# Side-chain swaps in a nanobody against MJ1128

The target was the uncharacterized protein MJ1128 from Methanocaldococcus jannaschii.

Target sequence: SQPLYSENPVIQYFKNPKPFTVENVNMPVTYYGTICGKYIGYQITPHNVNEEARKCFYKYFKLKDKNPKEAERYLKRGLFLTEYLISQADKETAEVDEKNITFIVWRYNFEFPLYNLSKGWRGALCQAGCLKTLYLAYEATGDERYLNYANLAINAFKVPVEKGGLLKIRIYKNKSYYWFPEYASENPPYVLNGFITATLWIGDFGNKTGNADALYLYKEGLKSIKTFLPMYDAGDWSYYDALGHRCNKHYEHLHRLQMLWLYNKTGDEIYLKYYKKWRE

Starting nanobody, numbered sequentially: EVQLLESGGGEVQPGGSLRLSCAASGFTFSSYGISWYRQAPGKQREWVSTIDEGGSTNYAESVKGRFTISRDNAKNTLYLQMSSLRAEDTAVYYCAKDLSYDELYAYFTSGTPHDYWGQGTLVTVKP

Predicted starting complex, target first:
């Protein structure tokens, strides 16, 4: 039989492997090791790239008035990684409610056996990170091209997963709720932390730009977080997904940070309840 | 460096009113949500109210209808107007710069916590 650690999907992740140089450029990678008996290994992913790019932009903004020479180095790297992401995006069009929606998506170039995903899968957390990266590039440069790509990226959240997008309708007590699955599929595992982060980054984009679709998606995402939160309660610990996988300590800590942030933002006692209940 | 200074506390009779102020410096005040918290003797610090960077407000259920949070971005000042005060409102009141979600997520990935609190101002509601 497989070792017991195969029942906890987050044990198989390393947080950040050492970067590898990819011909003339140091590209960020993630080491996935072996997942459910399949070697995945080191991967350059749009998630790792957008994370590194965002870190570069934050350092640029922090340093630009204090140490312009060092800030410029971070700006150049952030923009290089952003252009890499743009080059890797797939532009697609889908018909939704008799209207054509054009959008861009980012895909992972490897399979993910834990959730039975074939090569080319996509996810809302990665998408929202790329959205955030594009907005930061626009903020740093004033180049409207980045904002145009960001608007195309937000459109993916309006398109059902079944049509290549990142919107899944989740049913609870005969009511429909929006979900943005971190691991998109016909029957996604409904990973909580990624949905929360995607919802909040969509909202941040909407607030900063006035994009009406982003603001609407944000409101719907918040309703879903509150509605489905009790399903992730494992007692003194939380579930990572809707399949019963418990969080490791790292993701339990993230859940607690997210609960505290949501409580502070909204005042809704449900978030304080779970912040107190979920120990790490 | 972030600095937050609360003022306006004092003693008041039940049903009375007070206005708290929080003077902020060391960050772009208008870009962040700002919150009031309070801590009664022997109790945990609890959230009271938040006003976000766009002016939207939220309140803990225990203070809704009695407290009003506001901000003056030109003066880098946060306010809490408290009315219909009760004995259970007795606490040290703190203002805090809210972390953006980006700051929280960066903390998760990088590990360095940041707490941006003032020193507090005491409000006492007499029995």
């Amino acid at each position: 039989s497989q070792p017991l650690y195969s029942e906890n999907p987050v044990i198989q992740y390393f947080k950040n492997p050492k970067p590898f140089t990819v011909e003339n450029v140091n590209m960020p990678v993630t080491y996935y090791g072996t997942i459910c008996g399949k070697y995945i290994g080191y991967q350059i992913t749009p998630h790792n790239v957008n994370e590194e790019a965002r870190k570069c932009f934050y350092k640029y903004f922090k340093l630009k008035d204090k140490n312009p020479k060092e800030a410029e180095r971070y700006l150049k790297r952030g923009l290089f990684l952003t252009e890499y992401l743009i080059s890797q995006a797939d532009k697609e069009t889908a018909e939704v409610d008799e209207k054509n929606i054009t959008f861009i998506v980012w895909r992972y170039n490897f399979e993910f056996p834990l959730y039975n995903l074939s090569k080319g899968w996509r996810g809302a957390l990665c998408q929202a990170g790329c959205l955030k990266t594009l907005y930061l590039a626009y903020e740093a440069t004033g180049d409207e091209r980045y904002l145009n790509y960001a608007n195309l990226a937000i459109n993916a959240f309006k398109v059902p997963v079944e049509k290549g997008g990142l919107l899944k309708i989740r049913i609870y007590k005969n009511k429909s709720y929006y979900w943005f699955p971190e691991y998109a599929s016909e029957n996604p595992p409904y990973v909580l932390n990624g949905f929360i982060t995607a919802t909040l980054w969509i909202g941040d984009f909407g607030n900063k730009t006035g994009n009406a679709d982003a603001l609407y998606l944000y409101k719907e995402g918040l309703k879903s977080i509150k509605t489905f939160l009790p399903m992730y309660d494992a007692g003194d610990w939380s579930y990572y997904d809707a399949l019963g996988h418990r969080c490791n300590k790292h993701y339990e800590h993230l859940h607690r940070l997210q609960m505290l942030w949501l409580y502070n933002k909204t005042g809704d006692e449900i978030y304080l309840k779970y912040y107190k209940k979920w120990r790490e | 460096e972030v600095q937050l200074l609360e003022s306006g506390g004092g003693e008041v009779q039940p049903g009375g009113s007070l206005r708290l102020s929080c003077a902020a410096s060391g960050f772009t005040f208008s870009s962040y949500g700002i919150s009031w918290y309070r801590q009664a003797p022997g109790k945990q610090r609890e959230w009271v109210s938040t006003i976000d960077e766009g002016g939207s407000t939220n309140y803990a259920e225990s203070v809704k209808g009695r407290f009003t949070i506001s901000r003056d971005n030109a003066k880098n000042t946060l306010y809490l107007q408290m009315s219909s005060l009760r004995a259970e409102d007795t606490a040290v009141y703190y203002c805090a710069k809210d972390l953006s979600y980006d700051e929280l997520y960066a903390y998760f990935t990088s590990g360095t916590p940041h707490d941006y609190w003032g020193q507090g101002t005491l409000v006492t509601v007499k029995p």

All structures and binding effects here are model predictions, and experiments might show something different.

## CDR2 and the edge of the site

We began with D52T in the nanobody's CDR2, where Asp52 had no lasting contact with the target. The swap scored above the starting design and became our baseline. Thr52 rested against target Asn264, and binder Glu53 gained a salt bridge to target Lys265. A neutral side chain with a methyl group probably settled there more easily than a water-loving carboxylate.

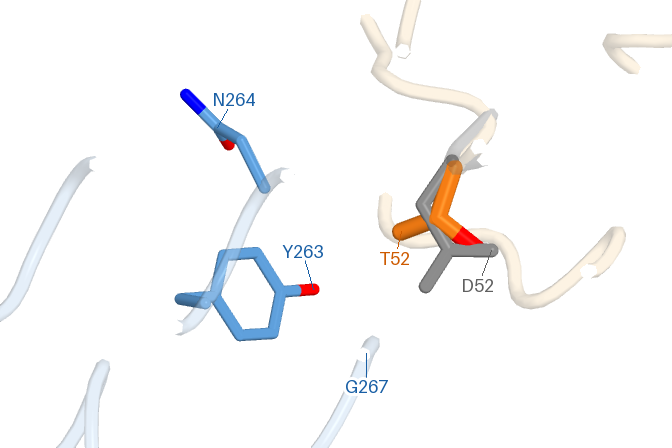
D52T near target Tyr263, Asn264 and Gly267 (blue), with the old side chain gray, the new one orange and the old binder laid onto the new pose. In every panel, a dashed line is a polar contact in that particular model; only those that persist from model to model count as bonds in the text.

## CDR3 along a target helix

Round two tried F108I in CDR3, where the phenyl ring lay against target His250, Tyr251 and Leu254. This was predicted to be strongly deleterious, so Phe108 stayed. The variant had no reliable bound arrangement, suggesting that a branched side chain could not replace a flat ring on this partly aromatic patch.

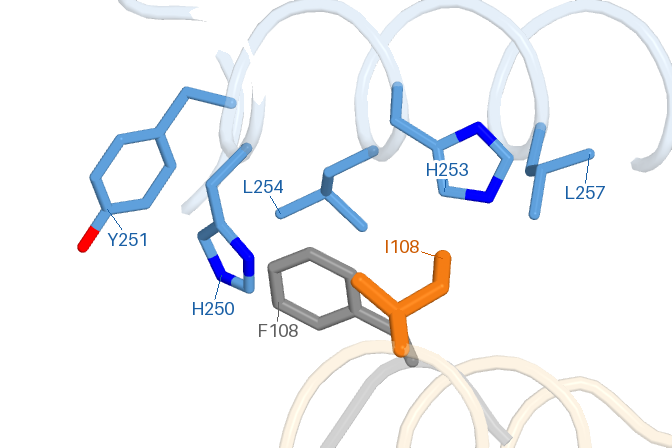
F108I with target His250, Tyr251, His253, Leu254 and Leu257.

## CDR1 opposite target Asn264

Next came G33S in CDR1, at a glycine that made no consistent contact. It was predicted to be harmful, though with some doubt, and was set aside. Ser33 hydrogen-bonded to the backbone of target Asn264, and contacts appeared elsewhere with target Tyr263, Leu272 and Tyr275. But binder Glu53 lost its salt bridge, which may have outweighed those gains.

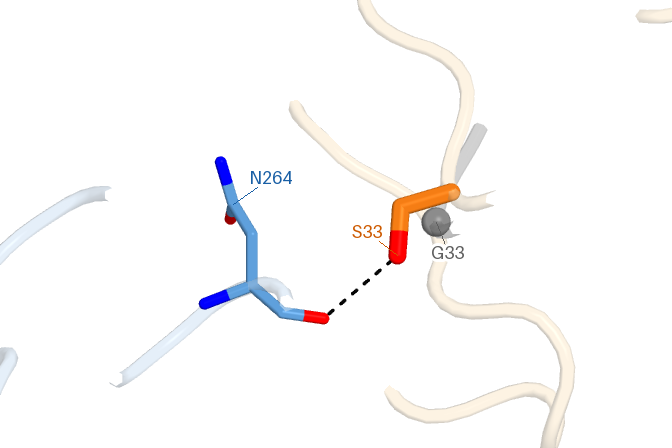
G33S beside target Asn264.

Round four put alanine in place of that same unengaged glycine, G33A. It scored far above the baseline and replaced it. Ala33 nestled against target Asn264, which also gained hydrogen bonds from binder Asp98 and the backbone of binder Glu53. Binder Thr52 reached target Tyr263 as well. The methyl group likely filled a small gap and steadied the loop, without serine's need for a polar partner.

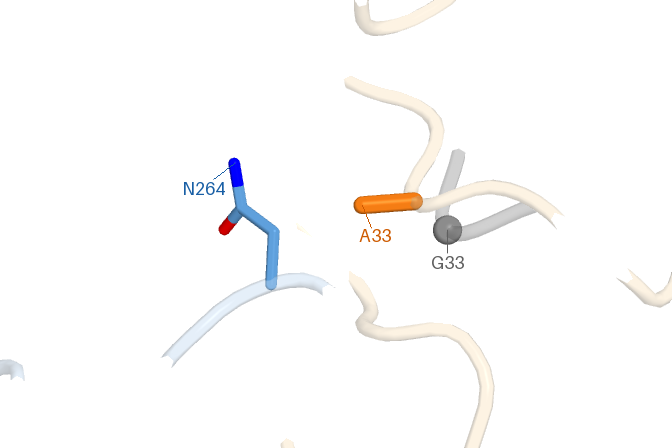
G33A beside target Asn264.

## Around target Trp201 and Trp261

Round five paired Y101F and D102F in CDR3. Tyr101 had hydrogen-bonded to target Thr197 and Gln258 while lying among Thr197, Leu200, Trp201 and Trp261. Asp102 had touched target Tyr58, hydrogen-bonded to Trp201 and formed a salt bridge with Lys132, despite the target's nearby Asp204.

The variant was expected to be a much weaker binder and was dropped. No convincing complex emerged. Stripping the polar groups from both positions was a plausible cause, though neither swap was tested alone.

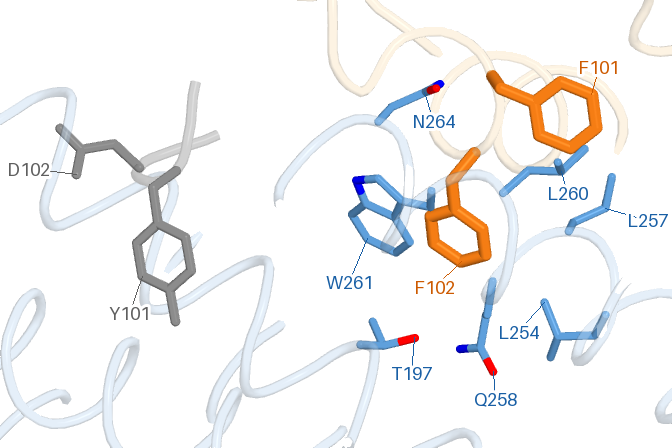
Y101F and D102F with target Thr197, Leu257, Gln258 and Trp261, the old binder laid onto the new pose.

Further along CDR3, L104K replaced a leucine that leaned on target Leu257 and Trp261. The swap was expected to hurt badly, and the baseline stood. The nanobody could no longer be placed with confidence, probably because burying a charge against that greasy surface was costly.

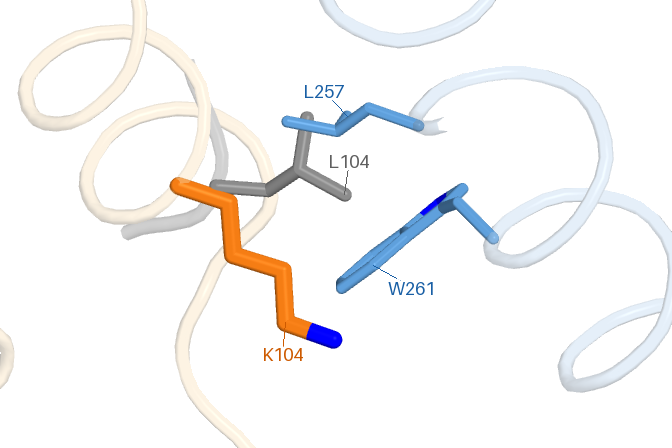
L104K with target Leu257 and Trp261.

Round seven combined T57M in CDR2 with Y105F in CDR3. Thr57 had only grazed target Tyr263, while Tyr105 sat against target Thr197 and Trp201. The pair scored below the baseline and was not kept. Phe105 retained both contacts, but Met57 found no stable partner, and other binder residues let go of target Glu51, Lys55 and Gly267. Either swap could have loosened those edges.

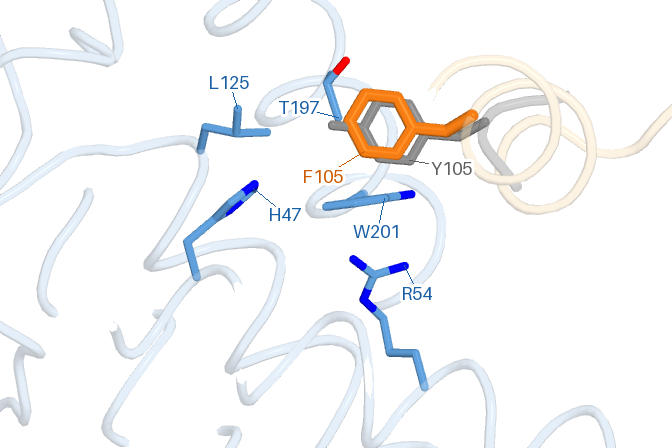
Y105F with target His47, Arg54, Leu125, Thr197 and Trp201.

Then came two histidines, A33H and Y105H, replacing the alanine on target Asn264 and the tyrosine on target Thr197 and Trp201. Together they were predicted to be very harmful and were discarded. There was no trustworthy pose to inspect. Histidine may have crowded position 33, been too polar at 105, or both.

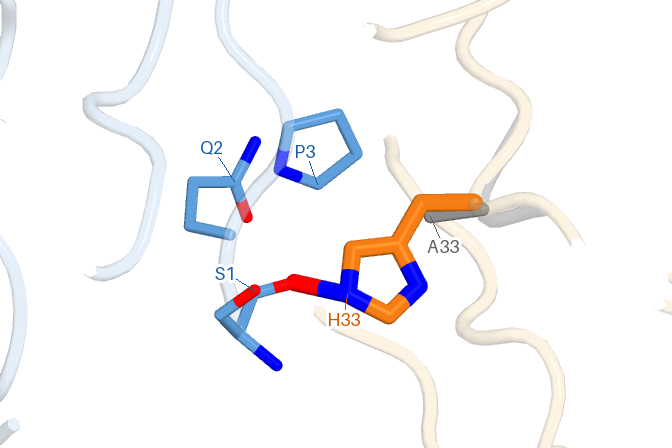
A33H with target Ser1, Gln2 and Pro3, the old binder laid onto the new pose.

## CDR3 toward target Glu51 and Tyr58

Round nine made the neighboring swaps Y105W and A106E. Tyr105 still lay on target Thr197 and Trp201, and Ala106 had no regular partner. The combination was predicted to be beneficial and became the baseline.

Trp105 kept the tyrosine's contacts, reached target Leu125 and Leu254, and hydrogen-bonded to target Glu51, which binder Thr109 released. Glu106 just brushed target Tyr58. The larger indole plausibly filled the space better, but the gain belonged to the pair.

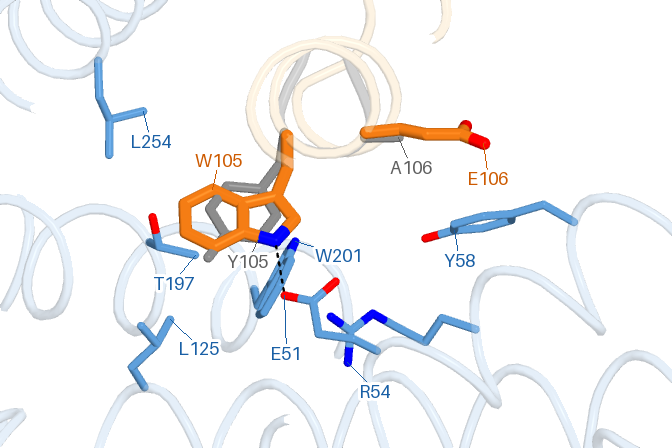
Y105W and A106E with target Glu51, Tyr58, Leu125, Thr197, Trp201 and Leu254.

E106I then changed only that glutamate, with its light touch on target Tyr58. The result scored far below the baseline, so Glu106 remained. Ile106 pressed against Tyr58, and some contacts formed elsewhere, while binder Thr52 lost target Tyr263 and binder Phe108 lost target Tyr251. These trades did not readily explain so large a drop. Perhaps an acid suited the neighborhood of target Arg54.

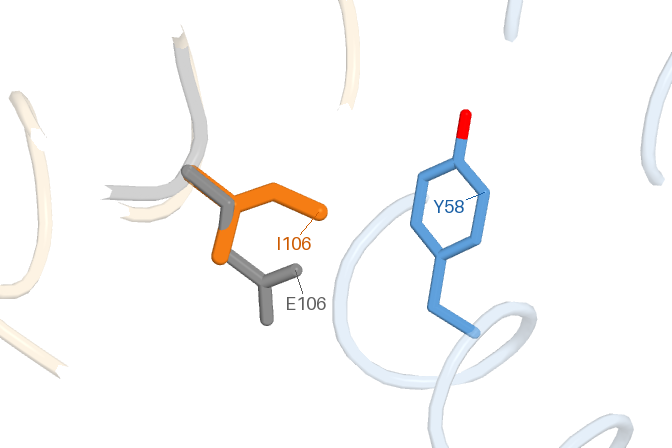
E106I beside target Tyr58.

Round eleven joined A33K to W105Y. Ala33 had rested on target Asn264, and Trp105 had spanned the pocket from target Glu51 to Trp201. These swaps were expected to hurt severely and went no further. No dependable binding mode was found. Lysine may have been too long for its spot, and tyrosine may have lacked the indole's reach.

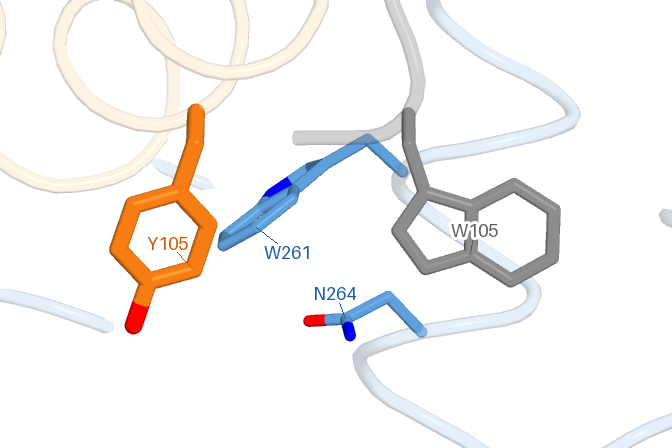
W105Y with target Trp261 and Asn264, the old binder laid onto the new pose.

In round twelve, D102E accompanied W105Y at that same pocket. Asp102 had held target Lys132 by a salt bridge and target Trp201 by a hydrogen bond. The prediction was strongly deleterious, leaving the baseline unchanged.

Glu102 formed salt bridges with target Lys132 and Lys208 but lost the hydrogen bond, and stayed near target Asp204. Tyr105 touched only target Thr197 and Trp201. Binder Glu106 paired with target Arg54, while binder Glu53 parted from target Lys265. The new charge pairs apparently could not repay the losses.

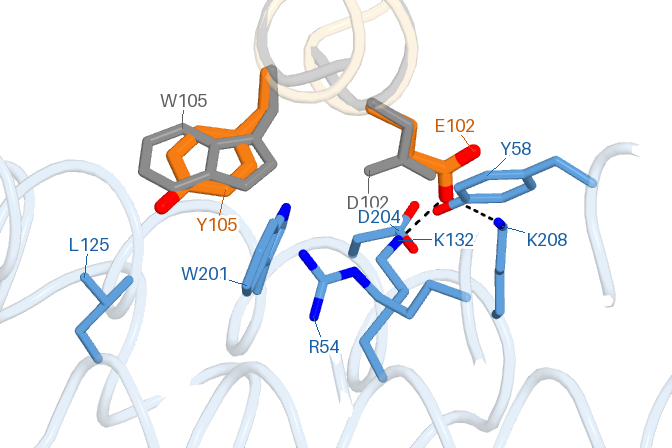
D102E and W105Y with target Arg54, Lys132, Trp201, Asp204 and Lys208.

W105L came by itself, removing the indole that contacted target Glu51, Leu125, Thr197, Trp201 and Leu254. This variant was expected to be a weaker binder, and tryptophan stayed. Of those partners, Leu105 kept only Trp201. Being hydrophobic seemed insufficient without the ring's breadth or its hydrogen bond.

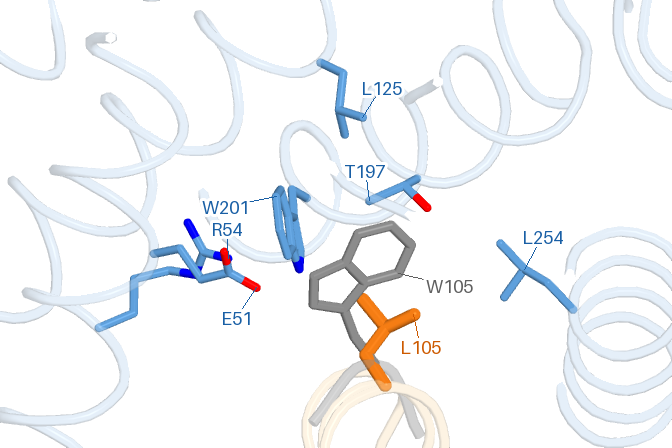
W105L with target Glu51, Leu125, Thr197, Trp201 and Leu254.

Round fourteen combined S100G and W105Y, changing a CDR3 serine that skimmed target Trp261 along with the pocket-filling tryptophan. It scored far below the baseline and was rejected. Gly100 still skimmed Trp261, and Tyr105 again reached only target Thr197 and Trp201. The smaller ring, a floppier loop, or both could have been responsible.

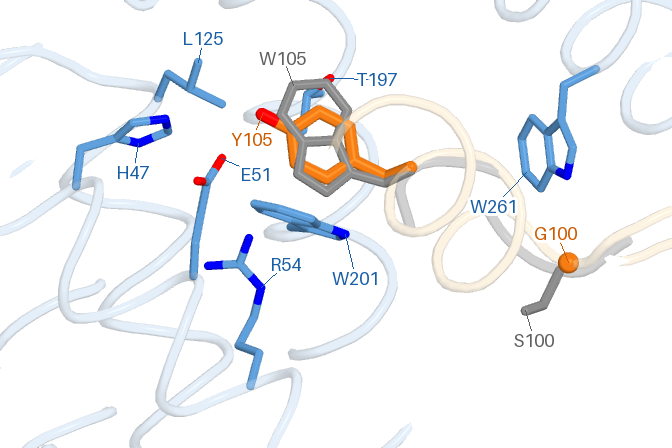
S100G and W105Y with target Glu51, Leu125, Thr197, Trp201 and Trp261.

## The whole interface

The best design came from round nine. It carried G33A, D52T, Y105W and A106E, and scored far above the start.

Final nanobody: EVQLLESGGGEVQPGGSLRLSCAASGFTFSSYAISWYRQAPGKQREWVSTITEGGSTNYAESVKGRFTISRDNAKNTLYLQMSSLRAEDTAVYYCAKDLSYDELWEYFTSGTPHDYWGQGTLVTVKP

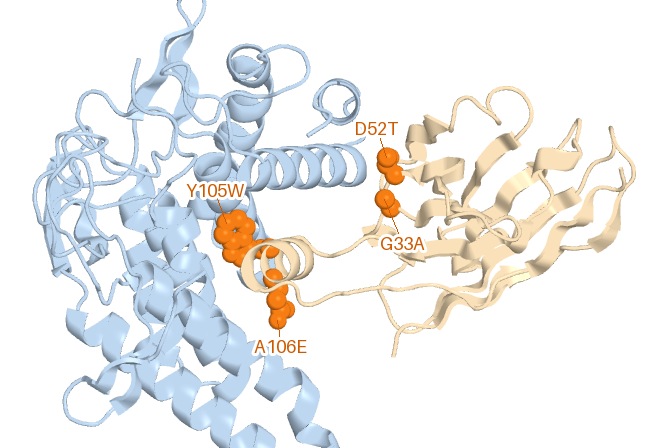
The final complex, with the target pale blue, the binder pale orange and the side chains that differ from the start as orange spheres.

So what did this target want? The predictions favored a CDR3 that covered its helices with large hydrophobic side chains: Tyr101, Leu104, Trp105 and Phe108, with the tyrosine and tryptophan also making hydrogen bonds. They favored keeping the short acid Asp102 near target Lys132, and glutamate over isoleucine at binder position 106. Around target Asn264, they preferred the binder's small, neutral Ala33 and Thr52, supported by polar contacts from its Glu53 and Asp98.

Single swaps argued against a positive charge at binder position 104, aliphatic replacements for the rings at 105 and 108, and probably serine at 33. Paired swaps warned, less directly, against bulk at 33, removing the polar groups at 101 and 102, and shrinking the ring at 105.